# Reshaping a nanobody against a carboxypeptidase-like protein

Our target is a carboxypeptidase-like protein from Flavobacteriaceae.

Target sequence, possibly a single domain: MKHIFLIFAFLSSAIMFAQDGATIKGNVLDLEANNTPLEMARVSIKETGDKTISDQEGNFTLKGLNPGTYTVSLSFVGYETKTIEVNVAANHTTQIKESLGANTLSLDALMLTLASSDKNETATITTASN

Starting nanobody, numbered sequentially along the chain: QVQLQESGGGLVQAGGSLRLSCAASGSTDNVLLTGWYRQAPGKLRELVAAIFRPGITKYADSVKGRFTISRDNAKNTVYLQMNSLKAEDTAVYYCNALFDEDFKFQSYWGQGTQVTVSS

Predicted starting complex, target first:
Amino acid sequence: MKHIFLIFAFLSSAIMFAQDGATIKGNVLDLEANNTPLEMARVSIKETGDKTISDQEGNFTLKGLNPGTYTVSLSFVGYETKTIEVNVAANHTTQIKESLGANTLSLDALMLTLASSDKNETATITTASN
Amino acid sequence: QVQLQESGGGLVQAGGSLRLSCAASGSTDNVLLTGWYRQAPGKLRELVAAIFRPGITKYADSVKGRFTISRDNAKNTVYLQMNSLKAEDTAVYYCNALFDEDFKFQSYWGQGTQVTVSS
Repeated sequence: MKHIFLIFAFLSSAIMFAQDGATIKGNVLDLEANNTPLEMARVSIKETGDKTISDQEGNFTLKGLNPGTYTVSLSFVGYETKTIEVNVAANHTTQIKESLGANTLSLDALMLTLASSDKNETATITTASN
Repeated sequence: QVQLQESGGGLVQAGGSLRLSCAASGSTDNVLLTGWYRQAPGKLRELVAAIFRPGITKYADSVKGRFTISRDNAKNTVYLQMNSLKAEDTAVYYCNALFDEDFKFQSYWGQGTQVTVSS
């Protein structure tokens, strides 16, 4: 009986994957520049690992999502990170609009890290996003 | 893939001015942050000034009010205007640019330019 229920639940999940994808569209603004667009802001979904960046108008799009609730992270180097819970529905575009502000402690930490980095090498540097 | 060329260093009397330039060539579309750093003999390298966006700059306390960082996007060049120079400003000045390459941050250093302030 438990194996029959597991198979049935597995088939139900497969049916949901066959639905048309949901979409999140967004716009990211720069609080430090009078809410003008923030280009190159990092956008990620915790649950799927999907990633994108904002364009010159601050816009981004995340497509092909199953219906559900997602944790969307918005970040930019030296800025505070925002996380947002977003509910999406099949065949629906959910729109979000967010402003990011600078984080003085993150900027100071980043610049100190760069000052101590080795000369004449390409270094991978993790964003100070707390 | 990105090369940074510093220029504008030299010998100057105390109270004088210099303008340093950091010209970037190559794939410059993803520059997030450009900064000037300096290292005097026997000292750790320290931040002087950094620019993220036109309205977002950071200065070391020791140079506030004397130094100004700016960016010319048409020339892919970051400037450091250094006024009211002091002997303590004597150092090699380095340019660093931070890039976002596929959600990896990478930085590049220039070769450095000597600034010498005589008493």

Nothing here is measured in a lab: every structure and every outcome is a computed prediction.

## 1. N30S+S107D

We begin with N30S+S107D, and predicted affinity holds steady. In CDR1, serine largely lets go of target M40. In CDR3, aspartate turns a glancing approach into packing against target L114 and a hydrogen bond to S117. Loss and gain may cancel, and the starting design remains the current lead.

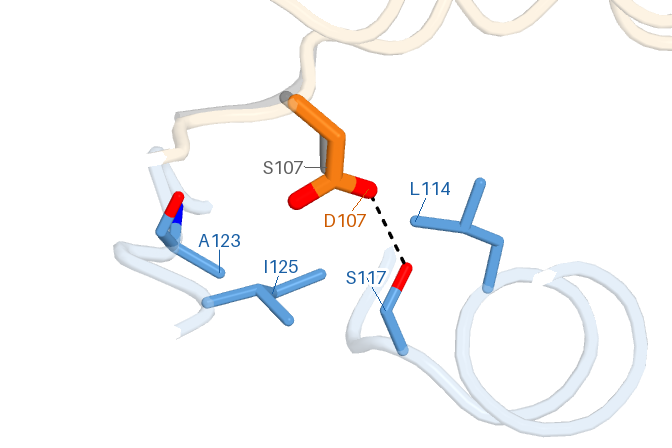
S107D, with the old side chain gray, the new one orange, and target L114, S117, A123 and I125 blue. Only one of the repeated predictions is pictured each time, with dashes for its possible hydrogen bonds; the discussion ignores those that don't recur across predictions.

## 2. L98E

L98E, in CDR3, is disfavored by the calculation. Leucine rests against target L110, whereas the mutant cannot be placed reliably on the target. A charge is probably costly in such nonpolar surroundings, and leucine stays.

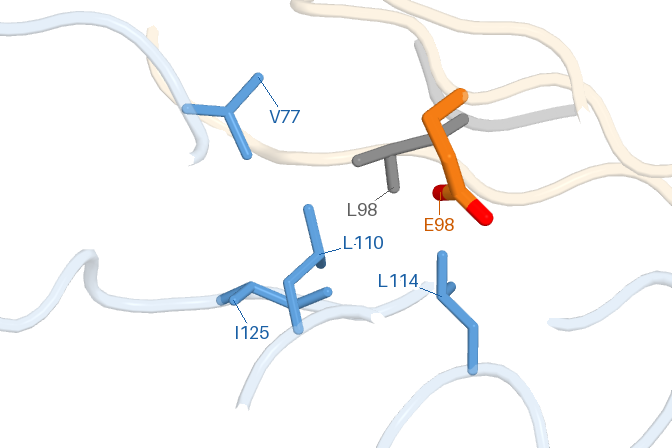
L98E beside target V77, L110, L114 and I125.

## 3. S107Y

Back at position 107, S107Y leaves the prediction about level. Tyrosine reaches target L114, S117, E121, A123 and I125, where serine only grazes the surface. Notice that extra contact need not improve a design. We keep serine.

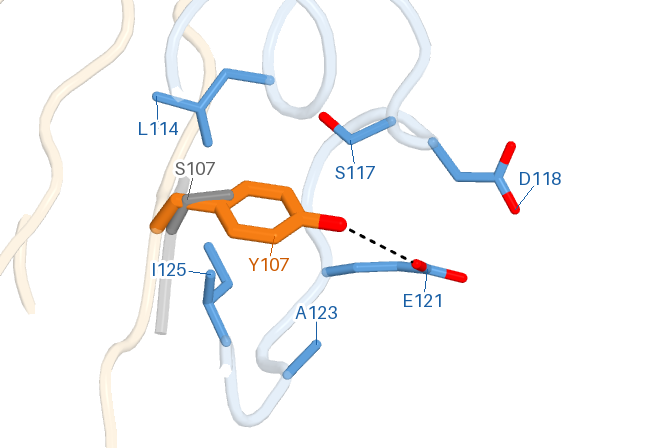
S107Y with target L114, S117, E121, A123 and I125.

## 4. L32W+F105Q

With L32W+F105Q, predicted affinity falls. In the current lead, L32 of CDR1 meets target M40, F76 and V77, while F105 of CDR3 lies against target R42, V77, I125 and T127. The mutant has no dependable bound structure. Crowding at 32 or losing the ring at 105 could be responsible, and we drop both replacements.

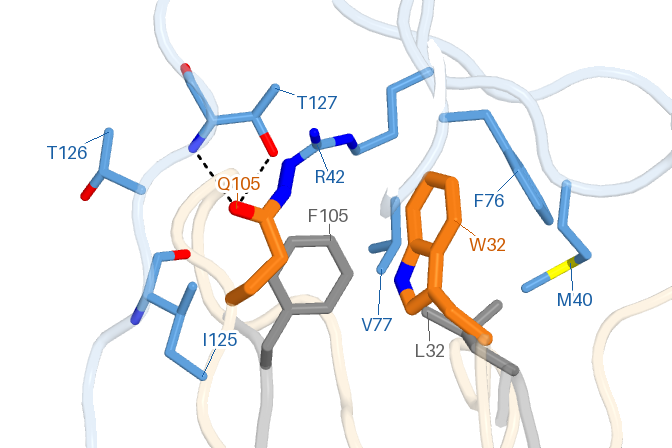
L32W+F105Q among target M40, R42, F76, V77, I125 and T127.

## 5. L33W

The calculation disfavors L33W, one step along CDR1. Leucine touches target L110, and with tryptophan the docking becomes uncertain. The large ring may not fit against this target helix, so leucine remains.

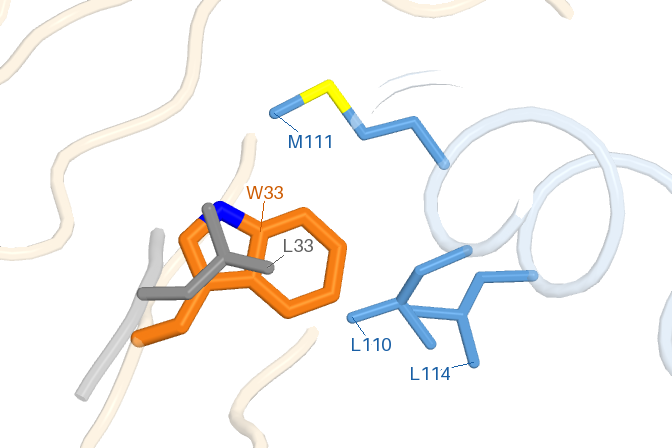
L33W facing target L110, M111 and L114.

## 6. K104R+F105Y

Now take K104R+F105Y in CDR3: predicted affinity rises. Tyrosine preserves the ring's packing and the backbone hydrogen bond with target I125, and adds a hydrogen bond to the backbone of target V77. Position 104 hardly engages the target either way. Nearby, binder L98 shifts from target L110 to V77.

The hydroxyl is a plausible explanation, but this pair cannot separate the two replacements. Both enter the current lead.

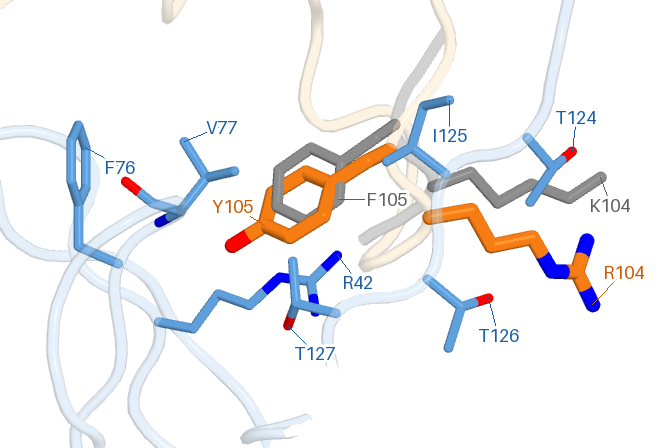
K104R+F105Y with target R42, V77, T124, I125 and T127.

## 7. F52M+R53N

In CDR2, F52M+R53N makes no appreciable difference to predicted affinity. Methionine keeps target L107 but exchanges L110 and M111 for V77. Asparagine gives up arginine's salt bridge to target E39 and its contact with M40. Binder A50 and L98 pick up target M111 and L110, respectively, which may compensate. The current lead stands.

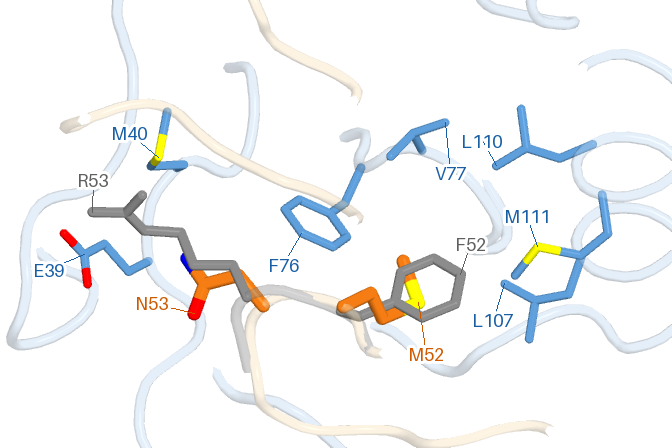
F52M+R53N near target E39, M40, V77, L107, L110 and M111.

## 8. Y105T

Predicted affinity falls with Y105T. Threonine retains target I125 and T127 and hydrogen-bonds to R42, but loses both the packing and the hydrogen bond at V77. Binder F52 and P54 also shed contacts. A short side chain seems unable to span this site, and we keep tyrosine.

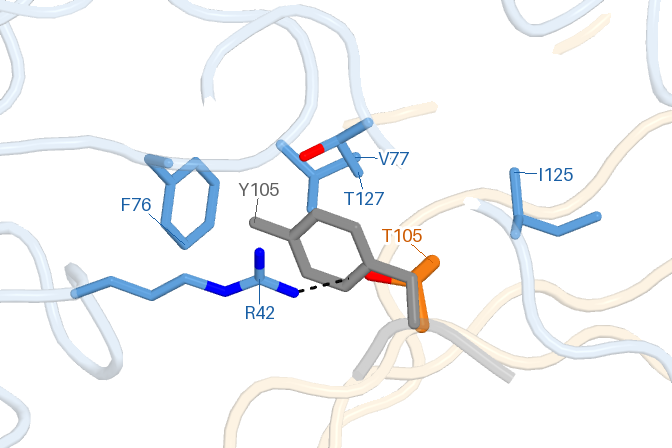
Y105T beside target R42, F76, V77, I125 and T127.

## 9. D29E+F103I

The mutant D29E+F103I is disfavored by the calculation. F103, in CDR3, lies across target strand residues R42, K51, T52 and I53, and its backbone hydrogen-bonds to R42. Isoleucine merely brushes R42 and K51, although binder D102 gains a backbone bond to R42.

Position 29, in CDR1, only skims target M40 before and after, so the missing ring is the likelier, though unproven, cause. Neither replacement is kept.

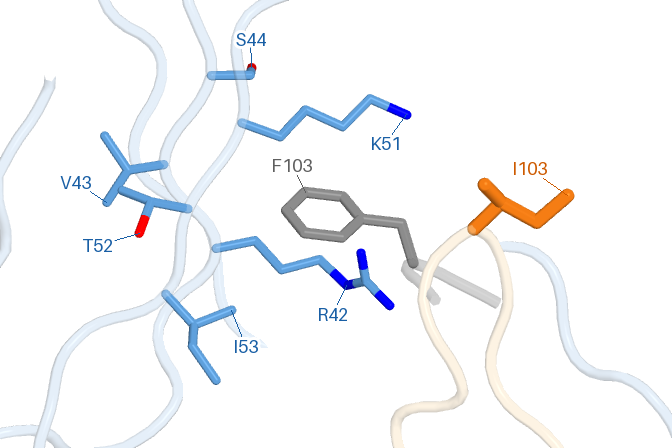
F103I against target R42, K51, T52 and I53.

## 10. F103W+Q106L

What about F103W+Q106L? The calculation favors it, and it becomes the current lead. Tryptophan holds the backbone bond to target R42 and covers R42, V43, K51 and T52. Leucine at 106 contacts target T124, where glutamine contacts T122.

Elsewhere, binder S107 gains target I125, while binder F52 loses target M111 and binder Y105 loses its bond to target V77. A broad ring may suit these strands, but we cannot divide the credit.

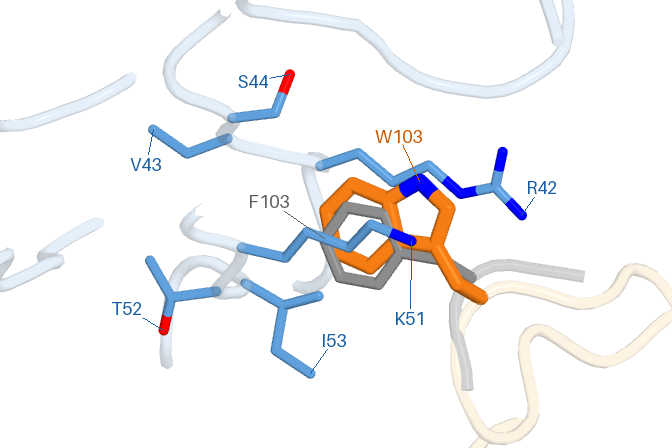
F103W against target R42, V43, K51, T52 and I53.

## 11. P54G

P54G, in CDR2, raises predicted affinity. Proline leans on target L38 and F76, while glycine makes no lasting contact. But consider its neighbors: binder F52 gains target F76 and M111, and binder A50 also reaches M111. Perhaps a more flexible backbone lets the loop settle differently. We carry glycine forward.

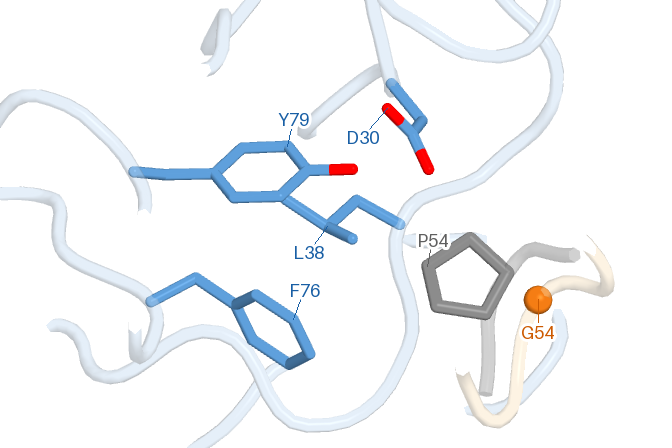
P54G near target D30, L38, F76 and Y79.

## 12. L33I

Returning to CDR1, we find L33I favored by the calculation. Leucine at this stage sits against target M111, while isoleucine only grazes V77, L110 and M111. Binder N30, A50 and Y105 lose some packing too, so the contacts do not explain the gain. Isoleucine joins the current lead.

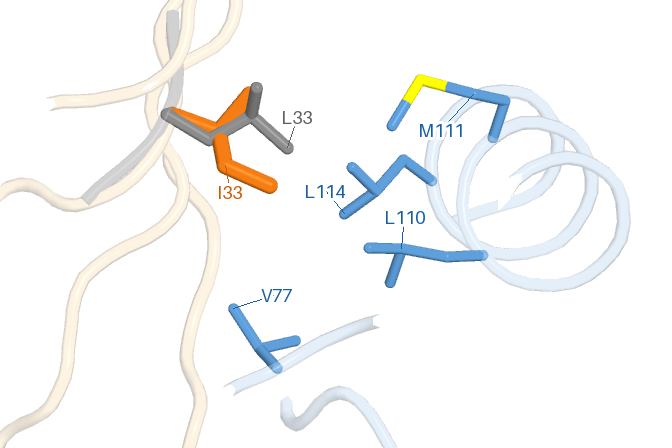
L33I facing target V77, L110, M111 and L114.

## 13. A50M

With A50M in CDR2, predicted affinity falls. Methionine engages target M111 as faintly as alanine does. Despite some new packing elsewhere, binder K58 loses its salt bridge to target D108, and binder L98 and S107 lose target L114 and I125, respectively. The added bulk may shift the interface, and alanine stays.

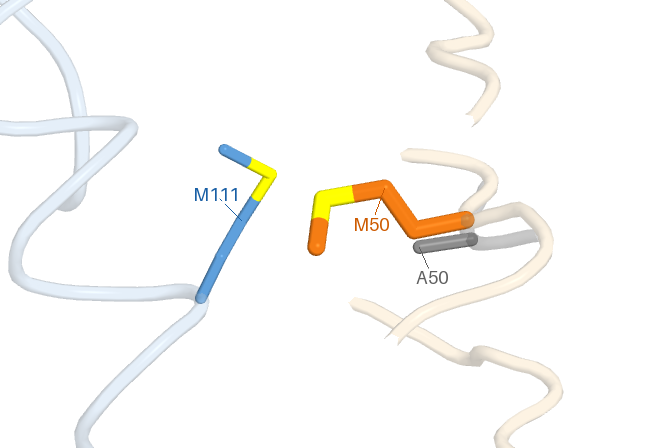
A50M beside target M111.

## 14. L98I+Y105K

The CDR3 pair L98I+Y105K sends predicted affinity sharply down. In the current lead, L98 nestles among target V77, L114 and I125, while Y105 packs against and hydrogen-bonds to both target R42 and V77. No trustworthy complex emerges for the mutant. Lysine may be repelled by target R42, and isoleucine's branching may fit poorly. We discard both without knowing which matters more.

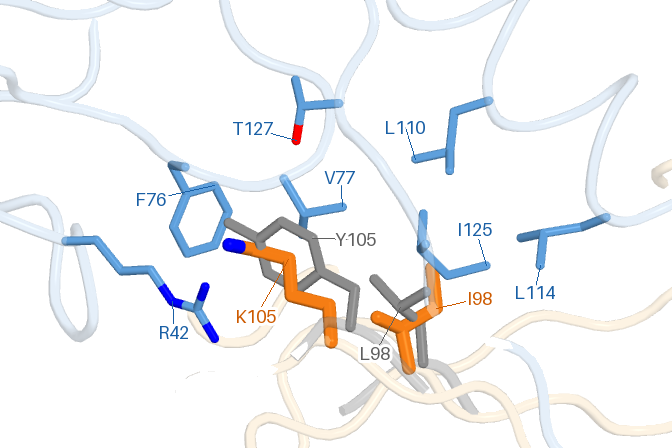
L98I+Y105K among target R42, V77, L114, I125 and T127.

## 15. Y105F

Y105F restores the original residue and is disfavored by the calculation. Phenylalanine contacts target R42, V77, I125 and T127 and keeps the backbone pairing with I125, but the side-chain hydrogen bonds to R42 and V77 disappear. Because only the hydroxyl is removed, this supports its role in the earlier gain from K104R+F105Y. Tyrosine stays.

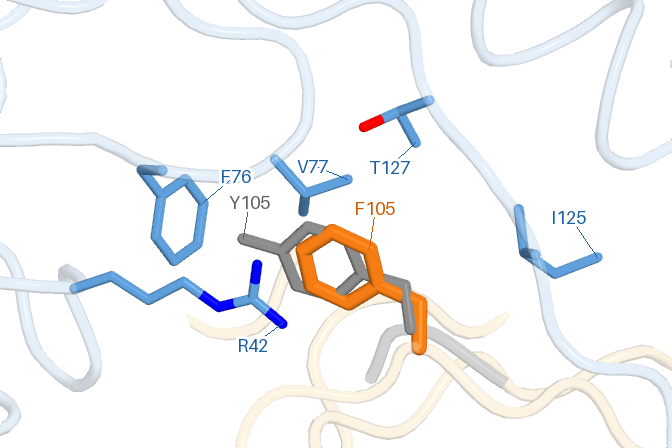
Y105F with target R42, F76, V77, I125 and T127.

## What the predictions favor

The best design carries L33I+P54G+F103W+K104R+F105Y+Q106L. Its modelled interface is confident, and its predicted affinity is far above that of the start.

Final sequence: QVQLQESGGGLVQAGGSLRLSCAASGSTDNVLITGWYRQAPGKLRELVAAIFRGGITKYADSVKGRFTISRDNAKNTVYLQMNSLKAEDTAVYYCNALFDEDWRYLSYWGQGTQVTVSS

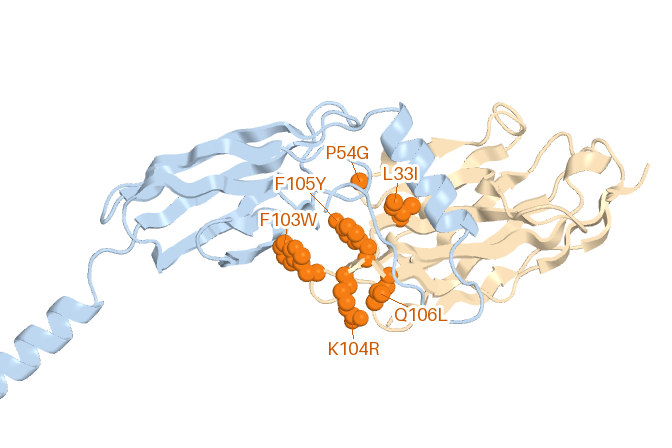
The final complex, with the target pale blue, the binder pale orange and side chains that differ from the start as orange spheres.

So what does this target want? In CDR3, the predictions favor a large aromatic at 103 over the target's strands, tyrosine at 105 between target R42 and V77, and leucine at 98 in a nonpolar patch. In the other loops, they favor isoleucine at 33 and glycine at 54, although neither makes much contact.

Binder L32, Y37, L47, F52 and W109 supply further packing. Binder D100, R53 and K58 form salt bridges with target R42, E39 and D108, respectively, though none of these positions is varied alone. Extra side-chain contact at 107 brings no evident benefit.

The predictions argue against glutamate at 98, added bulk at 33 or 50, and removing the ring or hydroxyl at 105. Less certainly, since the evidence comes from paired replacements, they also discourage isoleucine at 103 and a positive charge at 105.